Nanobody variants against a DUF3024 domain-containing protein

Target, a DUF3024 domain-containing protein: MKDDEIIMRIETFDAANGGGVGWYEDKGAYHLYLLETEAPIARLKPVGTRDDVRLGYWSHRRQWEDIDDMGGCVLPLDQALDHIAENSIFWTWT

Starting nanobody, numbered sequentially along the chain: EVQLVESGGGLVQPGGSLRLSCAASGFTISRYVMSWVRQAPGKGLEWIGRIYPKFNTSYNPSLQSLVTISRDNSKNTLYLQMNSLRAEDTATYYCARDYLSPPGYFDYWGQGTTVTVSS

Backbone model:
Amino acid sequence: MKDDEIIMRIETFDAANGGGVGWYEDKGAYHLYLLETEAPIARLKPVGTRDDVRLGYWSHRRQWEDIDDMGGCVLPLDQALDHIAENSIFWTWT
Amino acid sequence: EVQLVESGGGLVQPGGSLRLSCAASGFTISRYVMSWVRQAPGKGLEWIGRIYPKFNTSYNPSLQSLVTISRDNSKNTLYLQMNSLRAEDTATYYCARDYLSPPGYFDYWGQGTTVTVSS
Repeated sequence: MKDDEIIMRIETFDAANGGGVGWYEDKGAYHLYLLETEAPIARLKPVGTRDDVRLGYWSHRRQWEDIDDMGGCVLPLDQALDHIAENSIFWTWT
Repeated sequence: EVQLVESGGGLVQPGGSLRLSCAASGFTISRYVMSWVRQAPGKGLEWIGRIYPKFNTSYNPSLQSLVTISRDNSKNTLYLQMNSLRAEDTATYYCARDYLSPPGYFDYWGQGTTVTVSS
């Protein structure tokens, strides 16, 4: 998945959910944060395929941890964004 | 190869203004968080501020009224505008690629440019 495509889909997601989410790149991953407070929201690391990302959250241990569920921590980008919107763990620090 | 090269330092009178530049190569500056830090003689590092890809900024509260960080994506260059300079602003100024995981951990640094505020 090309960098411009990932950024565009993140920004489309942000606009659809009311805005206020920024992004930056670090070590091959895209980090989402709240513009107003700089609070961490999520980490999206593209993996091997065109549309798959490893989805992470900022933990109480002050580190990025992969989200772990029945499907594992690697999912299509749109599903990862849906999880971010729907799961309060990504908004703990906002 | 990642490189950061600061320039624009020099001697300036109290009350003066100065703009520092940081030319980046080996990466696209507009995709990363970039910070300015400084070190006064005999002192530790003092974080000045950062700029995000969307141009939003965050500043050290003690310096916020004196400094402005900006970026020119077409030149892959970071800037620090400093105003109302005083003797205590004498320092070596560095640009750095900000790691943010954890905050305050920078993976690449420039060589620094020295600003001296003196009459």

All structures and binding effects here are computed, and none has been tested by experiment.

1. What does P53->A, in the nanobody's CDR2, do to the starting design? Result: Predicted binding is far weaker. The proline rests against target W23 and Y24, and with alanine the complex cannot be modeled reliably. The ring probably supplies both a close fit to these aromatic residues and a restraint on the loop's shape. P53 stays.

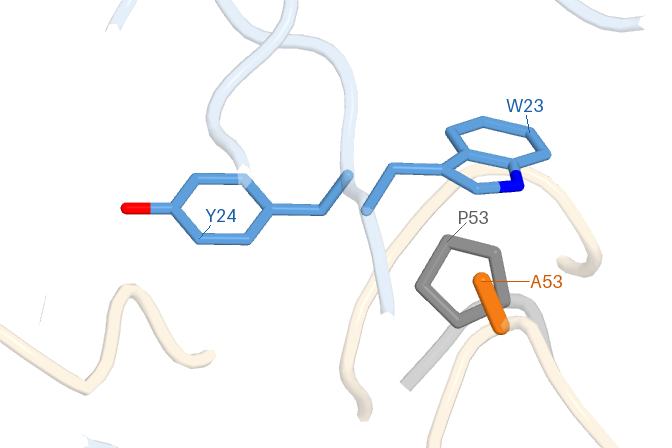
P53->A beside target W23 and Y24, with the old side chain gray, the new one orange and target residues blue. The close-ups each come from a single predicted structure, whose polar contacts are dashed; some don't hold up in repeat predictions, and the text doesn't count them.

2. How does the neighboring edit Y52->F fare? Result: It is predicted to be neutral. Phenylalanine gives up the hydrogen bond to target E38 but still lies against Y24, Y33 and E38, which suggests that the hydroxyl adds little. The starting design remains the best design so far.

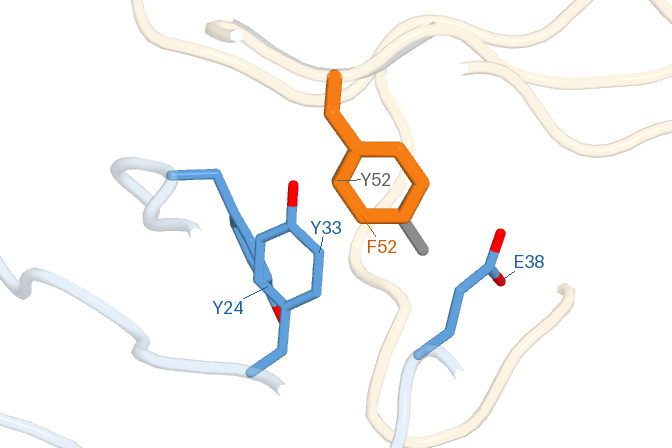
Y52->F with target Y24, Y33 and E38.

3. What follows from S101->Y in CDR3? Result: Computed binding goes up. Serine offers a hydrogen bond to target W64, whereas tyrosine reaches across P40, W58 and W64 and hydrogen-bonds to the backbone of E38. Binder P102 also comes into contact with target W58. Covering this largely nonpolar patch is the likely benefit, and the edit is carried forward.

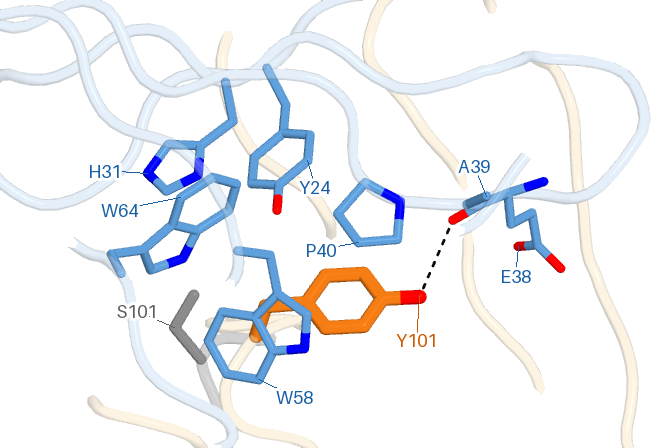
S101->Y among target residues including E38, P40, W58 and W64.

4. With Y101 in place, what is the effect of R31->E in CDR1? Result: The candidate is predicted to bind far worse. Arginine forms salt bridges with target D3, D4 and E25, touches W23, and shares a backbone-to-backbone hydrogen bond with E25. Glutamate yields no dependable binding pose, plausibly because the acidic cluster loses its positive partner and faces another negative charge. R31 is retained.

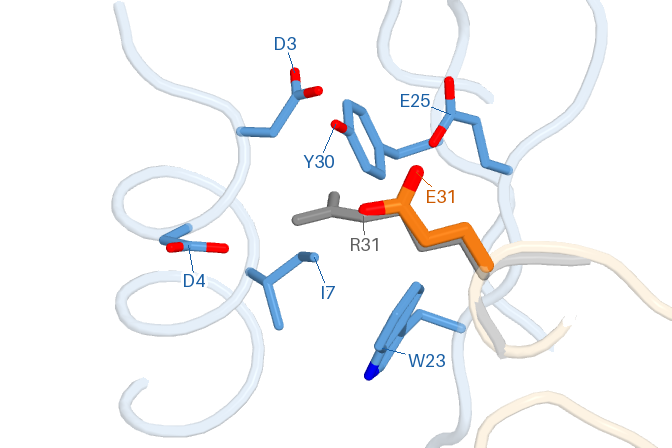
R31->E laid onto the earlier design's pose, near target D3, D4, W23 and E25.

5. What happens with N56->L in CDR2? Result: Computed binding falls sharply. Asparagine hydrogen-bonds to target Y33, and the leucine candidate cannot be placed on the target with confidence. Leucine is similar in size, but its side chain cannot hydrogen-bond, so the polar amide seems to matter. The edit is dropped.

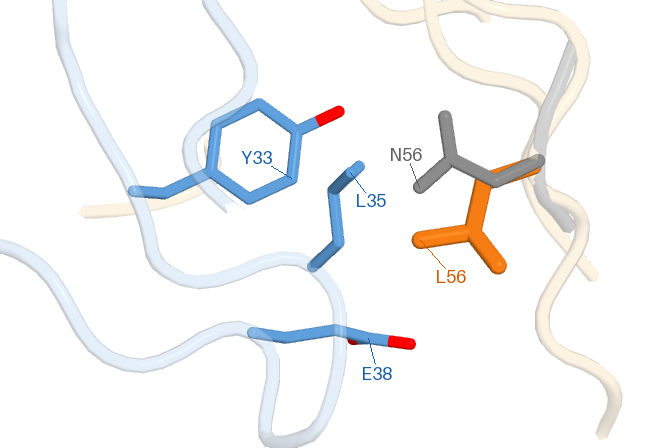
N56->L with target Y33, L35 and E38.

6. How does Y32->W in CDR1 compare with the best design so far? Result: It is expected to hurt badly. Tyrosine lies against target E25 and hydrogen-bonds to it, while tryptophan leaves the modeled complex uncertain. The indole lacks the hydroxyl and may be too broad for this site. Y32 stays.

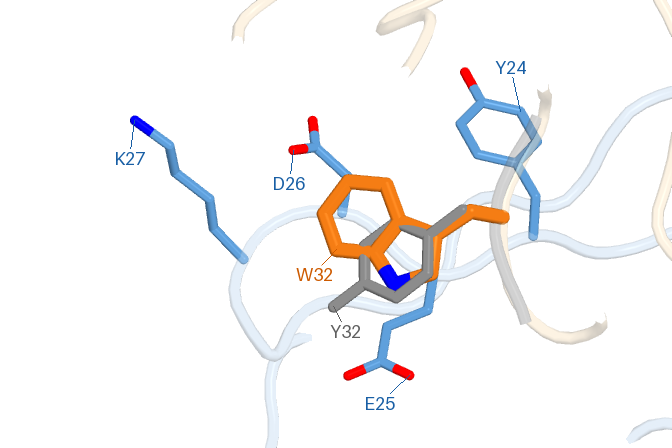
Y32->W beside target Y24, E25, D26 and K27.

7. What does S58->G do in CDR2? Result: Predicted binding is weaker. Serine hydrogen-bonds to target E38, which glycine hardly reaches. Losing that bond, perhaps along with added backbone flexibility, could explain the cost. Compared with candidate 2, this suggests that hydroxyls bonding to the same glutamate need not be equally valuable. S58 is kept.

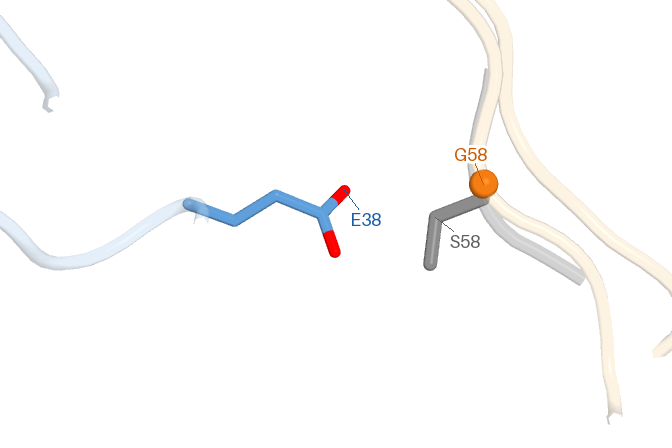
S58->G next to target E38.

8. Back in CDR1, how does R31->M fare? Result: It is predicted to be strongly deleterious, and no reliable complex emerges. Methionine is long and flexible like arginine but cannot form the salt bridges to target D3, D4 and E25. Since a neutral side chain also does poorly, repulsion is unlikely to be the whole explanation for candidate 4. Arginine stays.

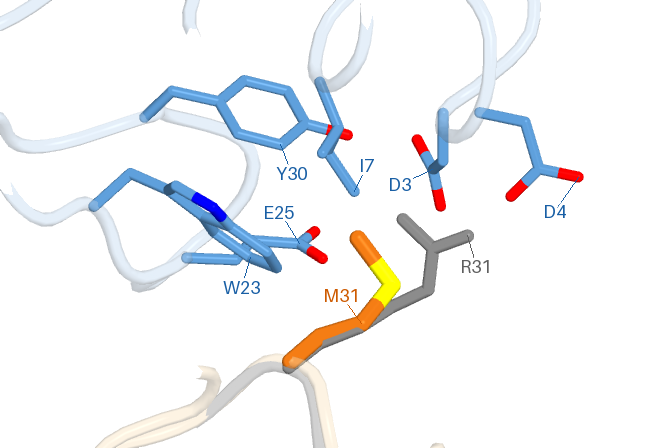
R31->M with target D3, D4, I7, W23 and E25.

9. What is the effect of Y32->R? Result: Computed binding goes down. Arginine forms a salt bridge with target D26 and a hydrogen bond to the backbone of E25, and binder Y99 gains a backbone hydrogen bond to target Y24. However, the tyrosine's packing against E25 disappears, binder R31 loses its salt bridge to E25, and binder Y52 loses contact with Y24. These losses appear to outweigh the new charge pair, so Y32 remains.

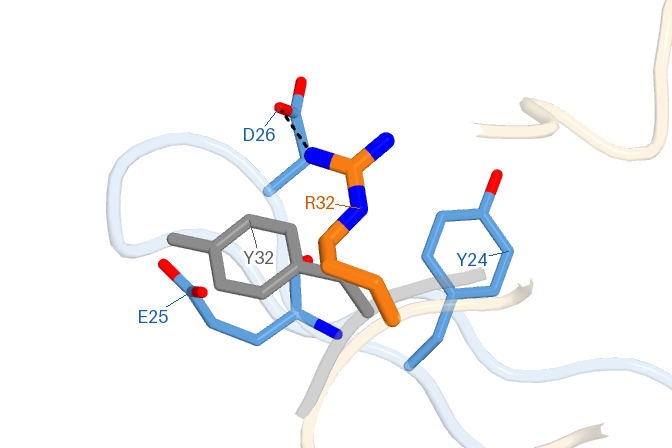
Y32->R beside target Y24, E25 and D26.

10. What comes of Y52->S in CDR2? Result: The candidate is predicted to bind worse and is set aside. Tyrosine spans target Y24, Y33 and E38, while serine only grazes Y33. Binder Y32, N56 and S58 lose their hydrogen bonds to the target, and new contacts from binder N56, Y99 and L100 do not make up the difference. Given that phenylalanine is tolerated, the aromatic ring probably holds this region in place.

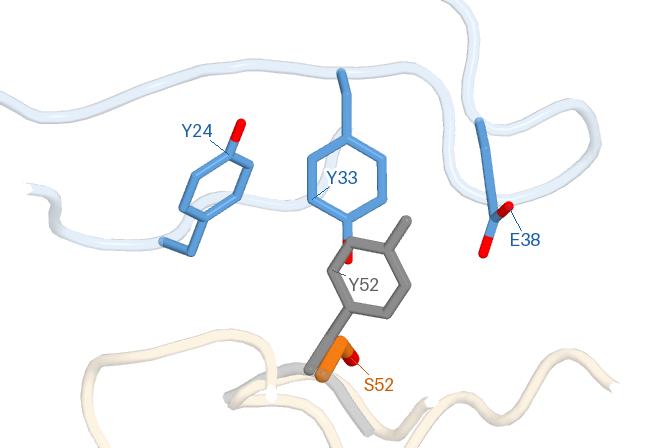
Y52->S with target Y24, Y33 and E38.

11. How does Y101->R in CDR3 compare? Result: Predicted binding is about the same. Arginine keeps the hydrogen bond to the backbone of target E38 and the packing with P40 and W58, though not with W64. Binder P102 loses contact with target W58, while binder K54 meets target L35. A long side chain with a hydrogen-bond donor can apparently stand in for tyrosine, but with no clear gain Y101 stays.

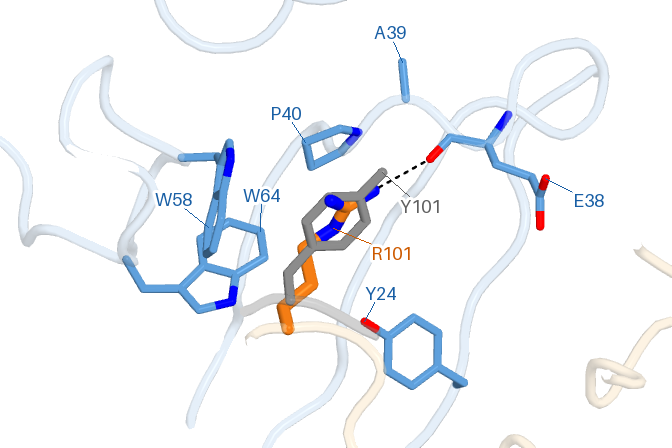
Y101->R among target residues including E38, P40, W58 and W64.

12. What does R31->W do in CDR1? Result: Predicted binding is much weaker, with no trustworthy pose. Tryptophan offers ample surface but no charge to pair with target D3, D4 and E25. Acidic, aliphatic and aromatic replacements all do badly here, pointing to a need for arginine's positive charge. The edit is not kept.

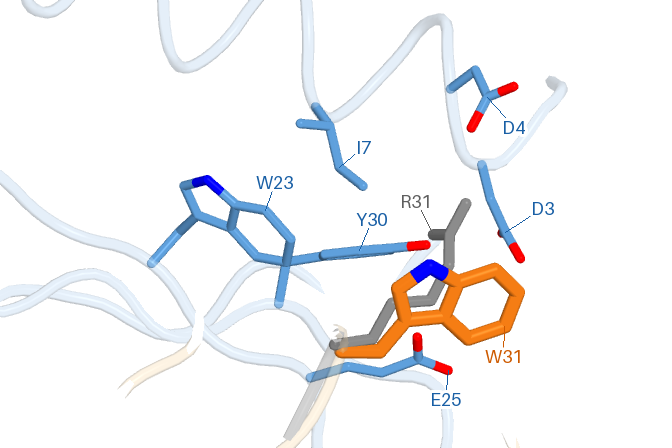
R31->W laid onto the earlier design's pose, near target D3, D4, W23 and E25.

13. What happens with P53->F in CDR2? Result: Computed binding drops steeply. Although phenylalanine could in principle stack with target W23 and Y24, where proline sits, the candidate finds no convincing placement. Both a smaller and a larger side chain are costly, so proline's particular shape is likely what counts. P53 is retained.

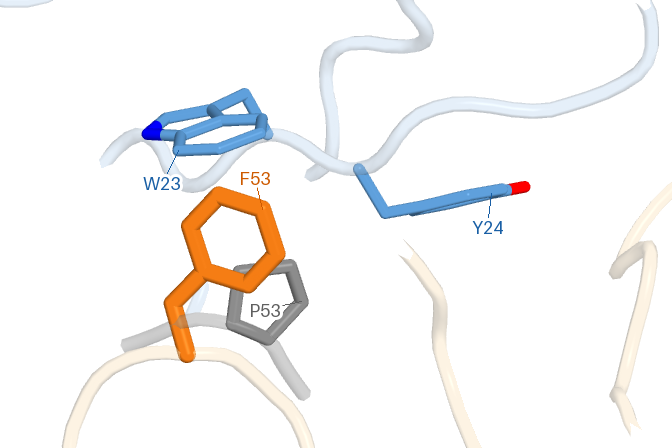
P53->F laid onto the earlier design's pose, with target W23 and Y24.

14. How does Y99->W in CDR3 fare? Result: Computed binding is essentially unchanged. Both rings lie against target D26 and K27. Tryptophan trades the hydrogen bond to K27 for one to D26 and adds a backbone hydrogen bond to target Y24. The exchange seems to balance out, and the best design so far keeps Y99.

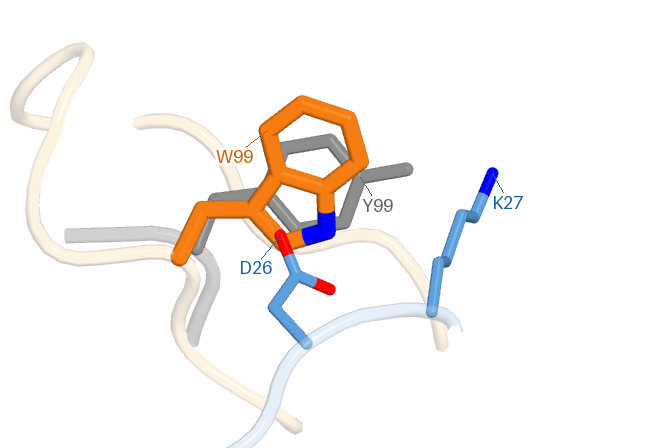
Y99->W beside target D26 and K27.

15. What is the effect of K54->N in CDR2? Result: It is expected to hurt. Lysine only brushes target V21, G22 and W23, and asparagine is similarly marginal near Y33 and L35, so direct contacts explain little. The cost may be indirect: binder Y32 and N56 lose their hydrogen bonds to target E25 and Y33, and binder Y52 loses contact with target Y24. K54 stays.

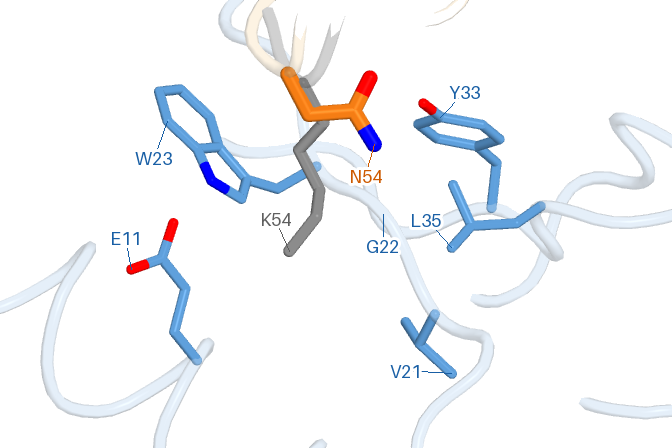
K54->N with target V21, G22, W23, Y33 and L35.

16. What follows from L100->G in CDR3? Result: Predicted binding is far stronger. Leucine leans on target Y24, which glycine scarcely contacts, but binder Y101 now makes a backbone hydrogen bond to Y24 and binder K54 reaches target L35. Meanwhile, binder Y99 loses contact with target D26, and Y101 gives up target W64 and its bond to the E38 backbone. These trades do not readily explain so large a gain, though glycine may let the loop settle with less strain. The edit joins Y101 in the best design so far.

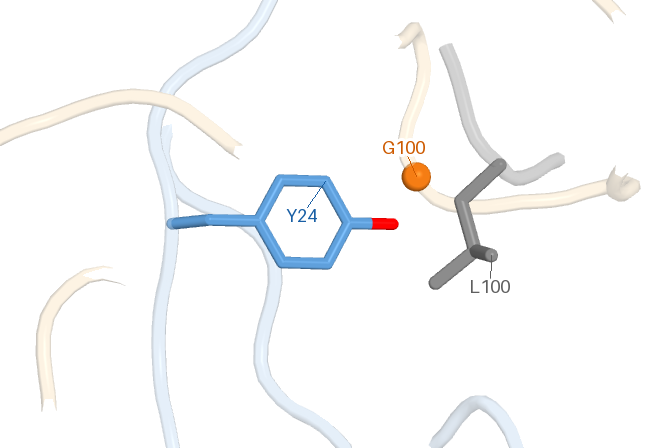
L100->G next to target Y24.

17. On this new background, what does P53->V do in CDR2? Result: The candidate is predicted to bind much worse. Valine is nonpolar and close to proline in size, yet the fit against target W23 and Y24 gives way to an unreliable model. This strengthens the inference that proline's ring and backbone restraint matter more than its bulk. Proline is kept.

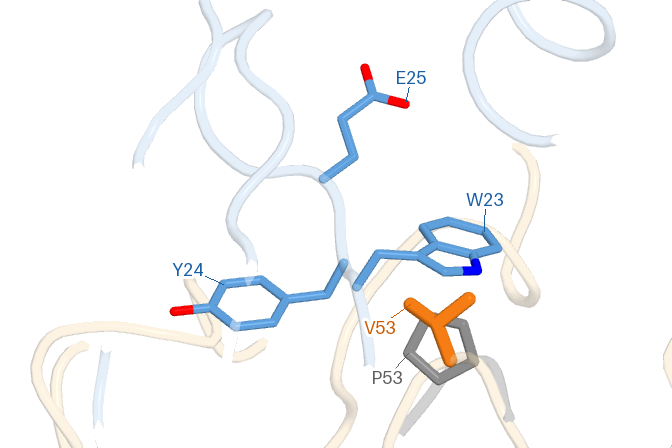
P53->V laid onto the earlier design's pose, with target W23, Y24 and E25.

18. How does Y99->S in CDR3 compare with the best design so far? Result: It is predicted to be beneficial. With G100 alongside, tyrosine touches and hydrogen-bonds to target K27, whereas serine hydrogen-bonds to both D26 and K27. A small polar group that engages both charged residues appears to suit this loop better than the ring does. The edit is kept.

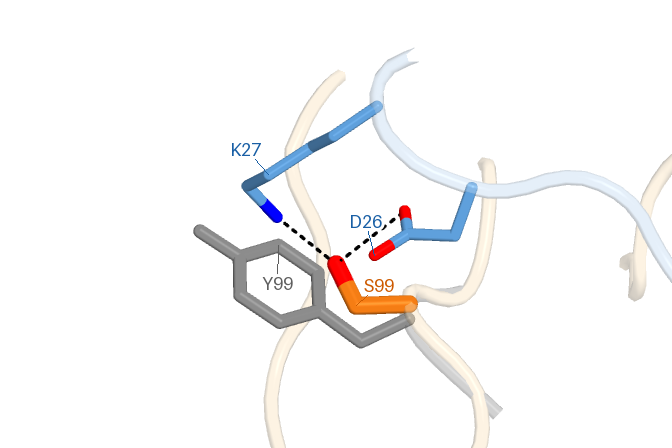
Y99->S beside target D26 and K27.

The best design overall is candidate 18, which carries Y99->S/L100->G/S101->Y and is predicted to bind far better than the start, with a confidently modeled interface.

Its sequence: EVQLVESGGGLVQPGGSLRLSCAASGFTISRYVMSWVRQAPGKGLEWIGRIYPKFNTSYNPSLQSLVTISRDNSKNTLYLQMNSLRAEDTATYYCARDSGYPPGYFDYWGQGTTVTVSS

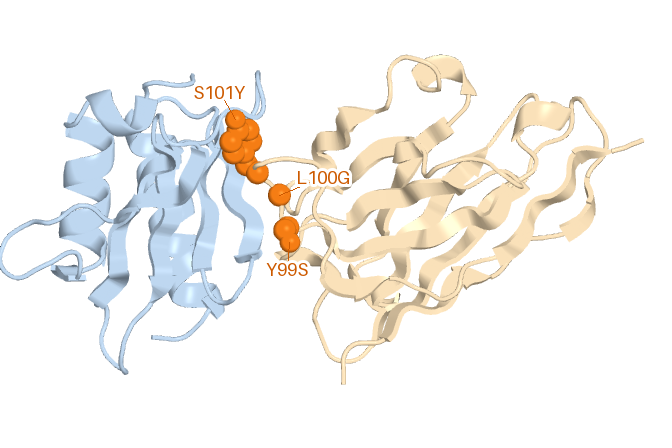
The final complex, with the target pale blue, the binder pale orange and the side chains of Y99->S/L100->G/S101->Y as orange spheres.

Against this target, the predictions favor a binder whose CDR1 and CDR2 closely match the strand around W23 to E25 and the acidic residues nearby. In CDR1, that means arginine at position 31, paired with target D3 and E25, and tyrosine at 32 against E25. In CDR2, it means proline at 53 against target W23 and Y24, an aromatic ring at 52, asparagine at 56 bonding to target Y33, and serine at 58 bonding to target E38. Binder R50 also forms a salt bridge with E38, although no candidate tests it.

In CDR3, the predictions favor glycine at 100, a small polar residue beside it at 99 for target D26 and K27, and a long side chain at 101, such as tyrosine or arginine, to cover target P40 and W58. They argue against removing the positive charge at binder position 31, replacing P53, putting tryptophan or arginine at 32, or swapping N56 for leucine. Shrinking Y52 to serine, S58 to glycine or K54 to asparagine is also expected to hurt.